# Nanobody swaps against F-box/LRR-repeat protein 22

The target, F-box/LRR-repeat protein 22 from Solanum (possibly a single domain): MEFETEEEKNEDALAIAAHLPLLCQLQLIGNALTVWGLEAVLVGCPNFKSLDLRRCLGLDLSGPIGDRCRRMADFRHPFDSMSDFMFLV

The starting nanobody, numbered sequentially along its chain: QVQLVESGGGLVQPGGSLRLSCAASGSVSSIQGMGWYRQAPGEQRESVASMYSSGRTYYADSVKGRFTISRDNAKNTVALQMNSLKPEDTAVYYCHAVLEEGLDLVPYWGQGTQVTVSS

All structures and changes in binding here come from computation, not experiment.

## Across the three CDR loops

What happens when the binder's glycine 33 (CDR1) goes to tyrosine, serine 53 (CDR2) to leucine and leucine 103 (CDR3) to lysine?

Result: Computed binding drops sharply, and the starting design stays. Gly33 grazed the target's Val43, Ser53 hydrogen-bonded to its Glu39, and the Leu103 backbone to its Arg68. The variant has no reliable placement. Lysine near arginine could be repelled, but no swap is isolated.

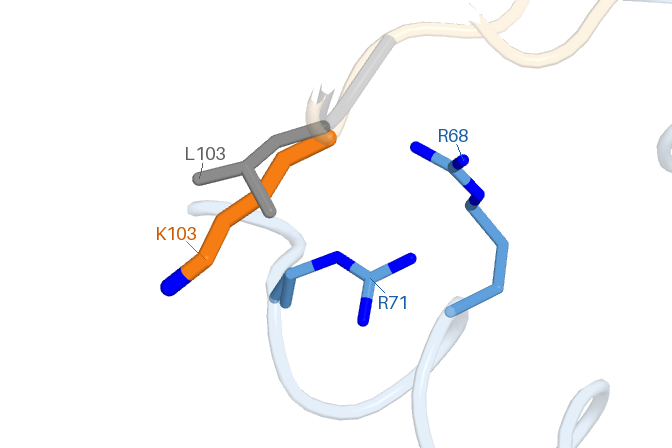
Leucine 103 to lysine, overlaid on the earlier pose beside target Arg68 and Arg71, with the old side chain gray, the new one orange and target residues blue. In every panel, a dashed line is a polar contact in that particular model; a bond that most other predictions lack is treated as absent in the text.

How do arginine 56 to histidine (CDR2) and leucine 105 to phenylalanine (CDR3) fare?

Result: The pair underperforms in silico and is dropped. Arg56 formed a salt bridge with target Glu6 and lay against Trp36, while Leu105 nestled against target Leu42, Pro46 and Arg68. The new pose is uncertain. Histidine, shorter and mostly neutral, may be unable to keep that bridge.

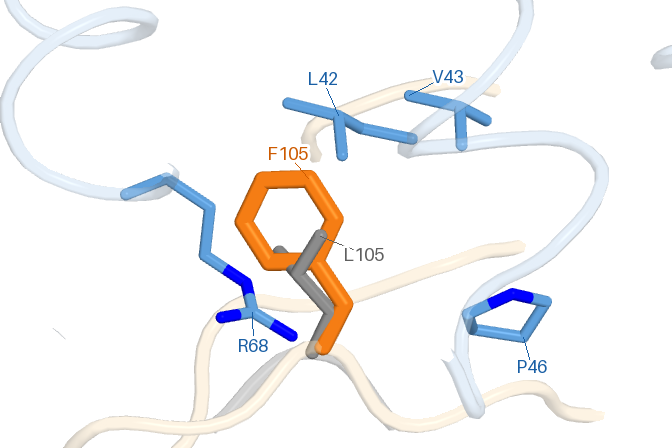
Leucine 105 to phenylalanine, with target Leu42, Val43, Pro46 and Arg68.

What about serine 53 to tyrosine and tyrosine 58 to serine in CDR2, with aspartate 104 to isoleucine in CDR3?

Result: Predicted binding is essentially unchanged, so none is kept. Position 53 trades its hydrogen bond to target Glu39 for packing against Pro64. Position 58 leaves target Leu14 and Ala18 and hydrogen-bonds to Trp36. Position 104 loses a faint touch on target Arg68, and the binder's Ser47 lets go of Ala18. Gains and losses may cancel.

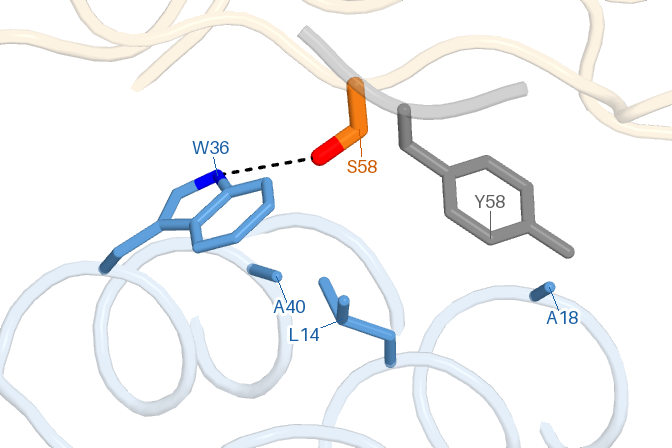
Tyrosine 58 to serine, with target Leu14, Ala18, Trp36 and Ala40.

What follows from glycine 33 to leucine in CDR1, plus leucine 105 to phenylalanine and proline 107 to asparagine in CDR3?

Result: The variant is a much poorer predicted binder, and the start remains the best design so far. Leu105 and Pro107 both rested on target Pro46, and no dependable pose emerges without them. Disturbing this nonpolar patch, or crowding position 33, could be responsible.

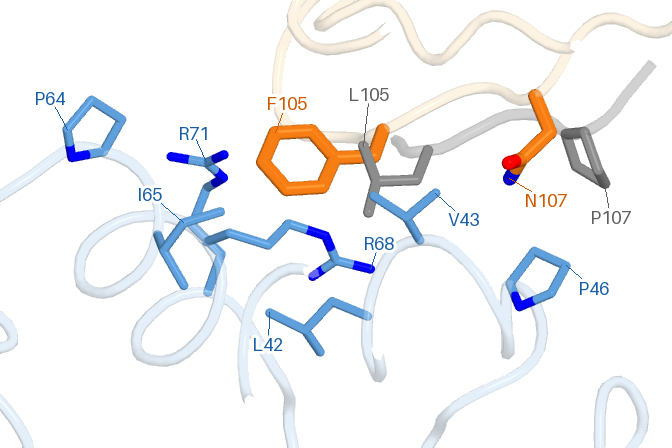
Leucine 105 to phenylalanine and proline 107 to asparagine, with target Leu42, Val43, Pro46 and Arg68.

## Around the target's Val43 and Arg68

How does tyrosine 52 to isoleucine (CDR2) do alongside leucine 103 to aspartate (CDR3)?

Result: It is predicted to bind far worse and is set aside. The Tyr52 ring covered target Glu39, Ala40 and Val43, a helical surface that branched isoleucine may fit poorly. With no trustworthy pose, this round cannot separate the swaps.

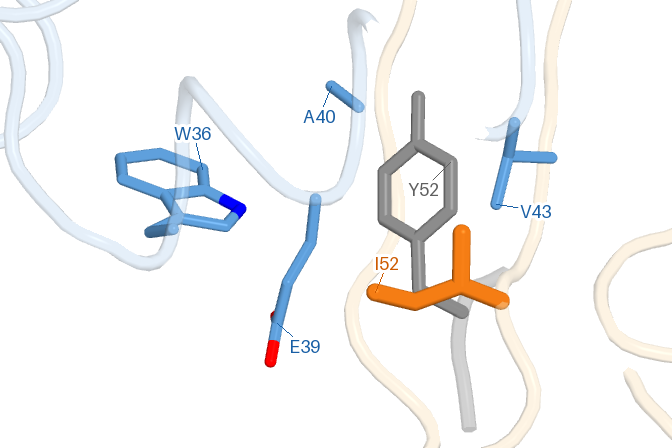
Tyrosine 52 to isoleucine, with target Trp36, Glu39, Ala40 and Val43.

And leucine 103 to aspartate alone?

Result: Computed binding goes up, making this the best design so far. The backbone hydrogen bond to target Arg68 disappears, as does the one between binder Ser47 and target Ala18. Asp103 only brushes Arg68 and Arg71, so the gain may reflect general attraction to their positive charge. It also points to Ile52 as the previous round's problem.

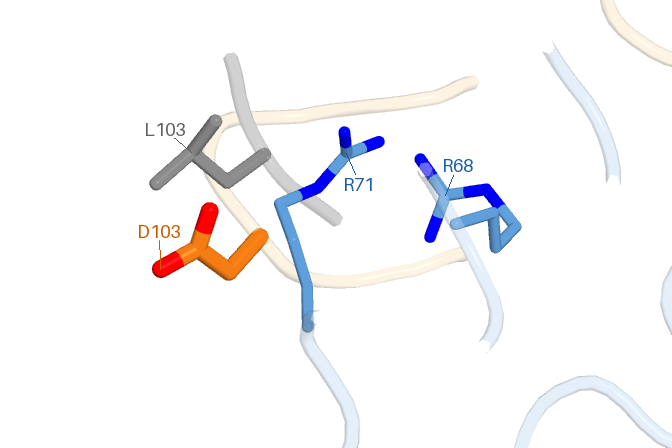
Leucine 103 to aspartate, with target Arg68 and Arg71.

What does glutamine 32 to tryptophan do in CDR1?

Result: Predicted binding holds about level, and the swap is not adopted. Gln32 hardly reached target Val43, whereas the large indole ring lies against Ile65 and Arg68. Added contact does not guarantee a predicted gain.

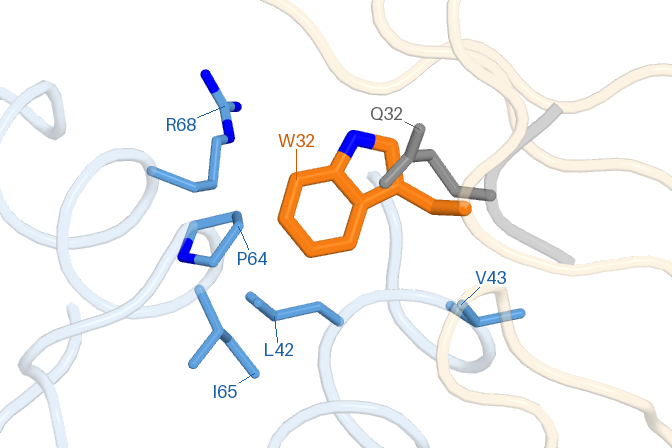
Glutamine 32 to tryptophan, with target Val43, Ile65 and Arg68.

## CDR2 and its neighbouring loops

How do the adjacent swaps serine 53 to glutamine and serine 54 to tyrosine fare?

Result: They underperform badly in silico and are not kept. Ser54 held target Glu39 through backbone and side-chain hydrogen bonds, while Tyr54 merely skims Glu39 and Pro64. Binder Thr57 also loses its backbone bond to target Trp36. Gln53 gains a backbone bond to Glu39, which Ser53 by now only grazed, and binder Gln32 bonds to target Arg68, but these apparently do not compensate.

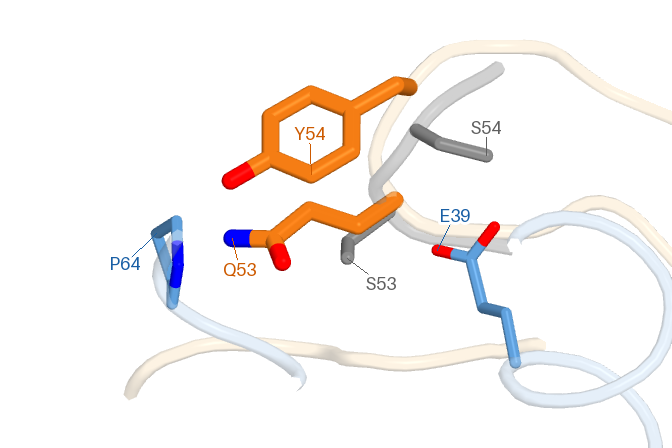
Serine 53 to glutamine and serine 54 to tyrosine, with target Glu39 and Pro64.

What if serine 53 to glutamine comes with leucine 105 to proline in CDR3?

Result: Predicted binding is greatly reduced, so the Asp103 design stands. Proline restricts the backbone and offers less side chain to target Leu42 and Arg68 than leucine did. That may matter, but the variant cannot be placed reliably and neither swap is tested alone.

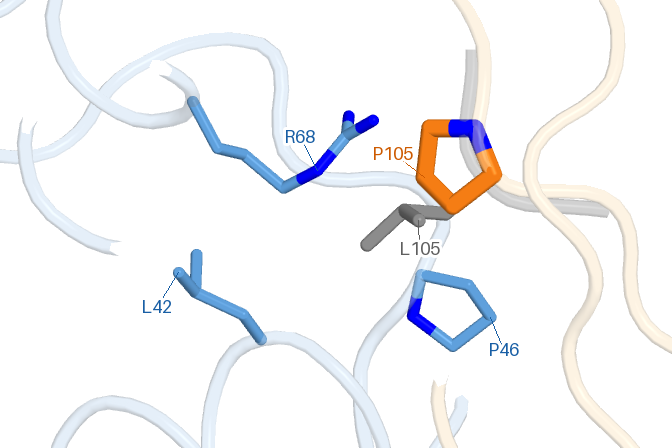
Leucine 105 to proline, overlaid on the earlier pose with target Leu42, Pro46 and Arg68.

What is the effect of tyrosine 52 to phenylalanine?

Result: This is a poorer predicted binder, and Tyr52 stays. Both rings sit against target Trp36, Glu39, Ala40 and Val43. Only the hydroxyl is removed, and the contacts do not explain the drop.

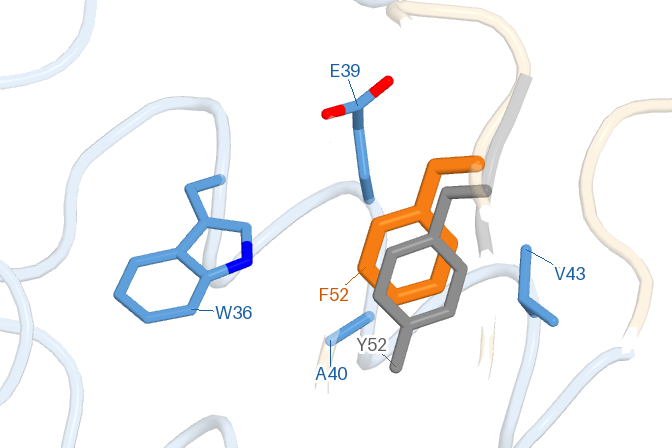
Tyrosine 52 to phenylalanine, with target Trp36, Glu39, Ala40 and Val43.

How do glutamine 32 to tryptophan and leucine 105 to proline behave together?

Result: The pair outperforms the best design so far in silico, and both carry forward. Pro105 keeps only target Pro46, while Trp32 takes over Leu42 and Arg68. Binder Ser53 gains a hydrogen bond to Arg68 as binder Glu100 loses its salt bridge there. Since Trp32 alone made little difference, the smaller proline may be making room for the ring.

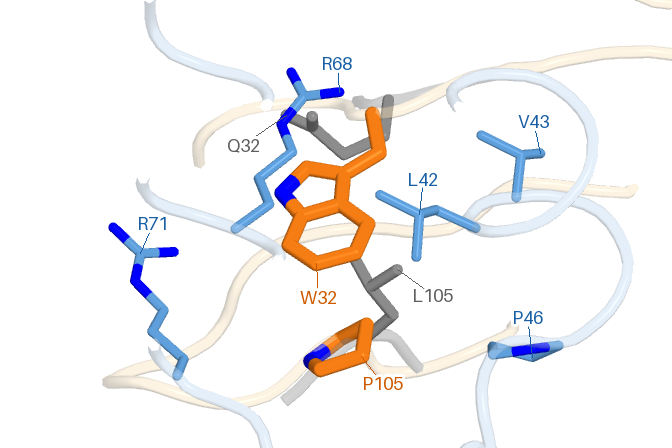
Glutamine 32 to tryptophan and leucine 105 to proline, with target Leu42, Pro46 and Arg68.

What comes of glycine 33 to tryptophan, serine 53 to asparagine and, in CDR3, valine 98 to tryptophan?

Result: Computed binding falls steeply, and all are discarded. Val98 fitted against target Val43 and Pro46, Gly33 lay near Val43, and Ser53 bonded to Glu39 and Arg68. No convincing pose remains, perhaps because two bulky rings crowd the space around Val43.

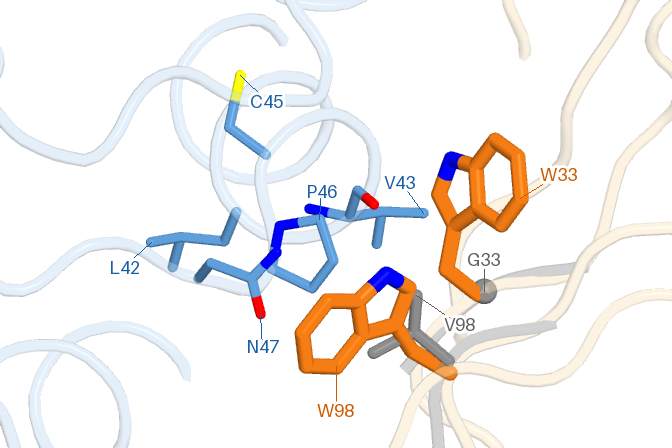
Glycine 33 to tryptophan and valine 98 to tryptophan, overlaid on the earlier pose with target Leu42, Val43 and Pro46.

## CDR2 and the charged contacts

What about serine 54 to lysine and tyrosine 58 to arginine, with glutamate 100 to lysine in CDR3?

Result: This set is predicted to bind much worse and is dropped. Its pose is unresolved, but Lys100 would put like charges where Glu100 bridged to target Arg71. Arg58 would bring charge to the target's nonpolar Leu14 and Ala18, and Ser54's side-chain bond to Glu39 is at risk. Any could contribute.

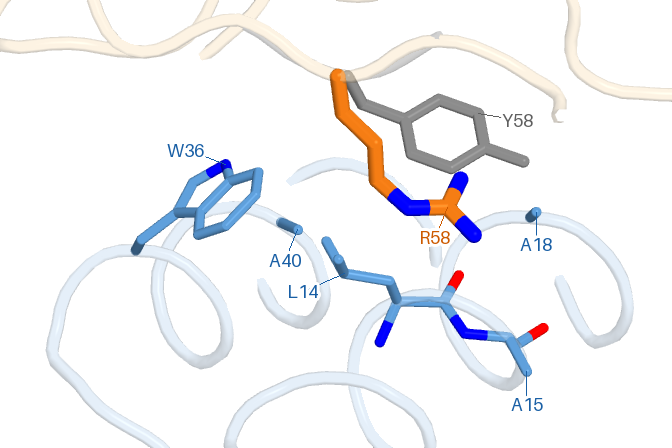
Tyrosine 58 to arginine, overlaid on the earlier pose with target Leu14, Ala18 and Trp36.

How does tyrosine 52 to phenylalanine fare with Trp32 and Pro105 present?

Result: Predicted binding is about the same, and tyrosine is retained. The ring again meets target Trp36, Glu39, Ala40 and Val43. The hydroxyl's value seems to depend on the surrounding design.

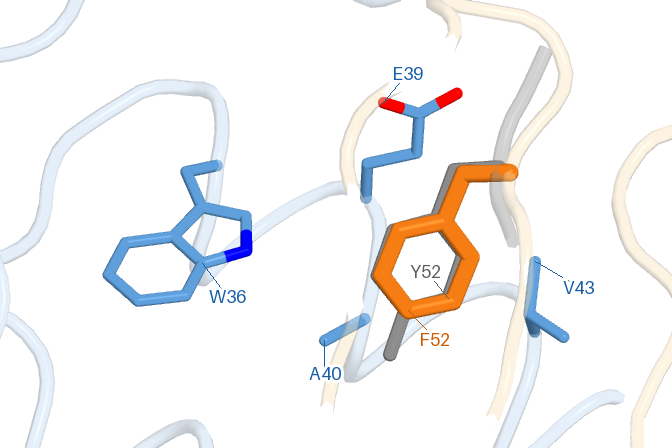
Tyrosine 52 to phenylalanine, with target Trp36, Glu39, Ala40 and Val43.

What happens with tyrosine 52 to serine and serine 53 to asparagine?

Result: The variant underperforms heavily in silico and is not kept. It has no credible pose. Serine is probably too small to cover target Trp36, Ala40 and Val43, though Asn53 might also disturb the hydrogen bonds to Glu39 and Arg68.

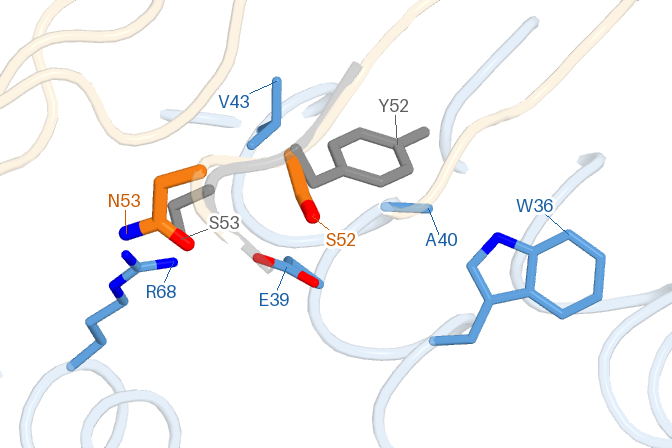
Tyrosine 52 to serine and serine 53 to asparagine, overlaid on the earlier pose with target Trp36, Glu39, Val43 and Arg68.

What do serine 53 to glutamine, serine 54 to tyrosine and aspartate 104 to glutamate do together?

Result: Predicted binding is improved, giving a new best design so far. Gln53 keeps a backbone bond to target Glu39 and a hydrogen bond to Arg68. Tyr54 gives up Glu39 but settles against target Pro64 and Ile65. Position 104 makes no lasting contact before or after. The same CDR2 pair fared badly earlier, so Trp32, Pro105 or Glu104 may be what lets it fit.

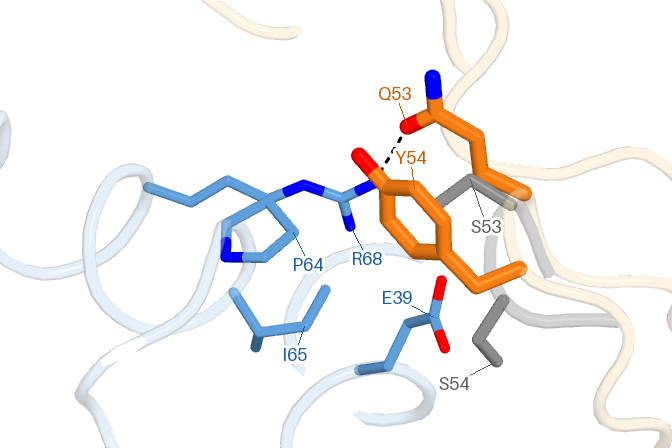
Serine 53 to glutamine and serine 54 to tyrosine, with target Glu39, Pro64, Ile65 and Arg68.

How do arginine 56 to glutamine and tyrosine 58 to phenylalanine fare in CDR2?

Result: Computed binding goes far down, and neither is kept. The pose is uncertain, but neutral glutamine cannot form Arg56's salt bridge with target Glu6. Phenylalanine could plausibly still cover target Leu14 and Ala18, making the lost charge the likelier, though unproven, cause.

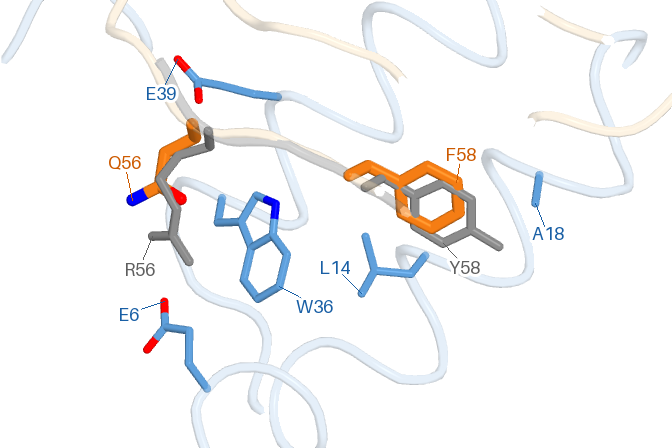
Arginine 56 to glutamine and tyrosine 58 to phenylalanine, with target Glu6, Leu14, Ala18 and Trp36.

## What the target wants from a binder

The best design overall carries Trp32, Gln53, Tyr54, Asp103, Glu104 and Pro105. It is predicted to bind far better than the start, with moderate confidence in its modelled interface.

Its sequence: QVQLVESGGGLVQPGGSLRLSCAASGSVSSIWGMGWYRQAPGEQRESVASMYQYGRTYYADSVKGRFTISRDNAKNTVALQMNSLKPEDTAVYYCHAVLEEGDEPVPYWGQGTQVTVSS

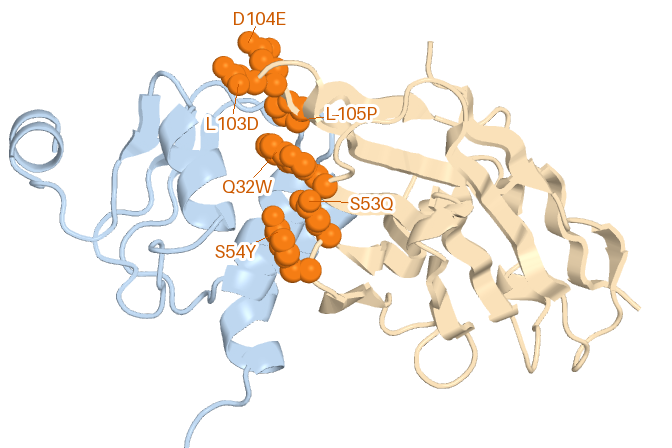
The final complex, with the target pale blue, the binder pale orange and side chains changed from the start as orange spheres.

The predictions favor an aromatic ring at binder position 52, preferably tyrosine, over target Trp36, Glu39, Ala40 and Val43. Nearby, the best design keeps Tyr58 against target Leu14 and Ala18, and Arg56 and framework Lys64 paired with target Glu6 and Glu7. At the target's Arg68 and Arg71, acidic residues are favored: Glu100 forms a salt bridge to Arg71, and Asp103 is the only swap that raises computed binding alone.

Compact nonpolar side chains at binder positions 98, 105 and 107 suit target Pro46. Other choices are favored in combination: Trp32 against target Leu42 and Arg68 goes with Pro105, and in that setting, alongside Glu104, Gln53 bonds to target Glu39 and Arg68 while Tyr54 covers Pro64 and Ile65.

The predictions argue against a nonaromatic residue at 52, replacing Arg56, bulk at 33 or 98, phenylalanine at 105 and lysine at 100 or 103. These warnings come from combined swaps, so they remain inferences.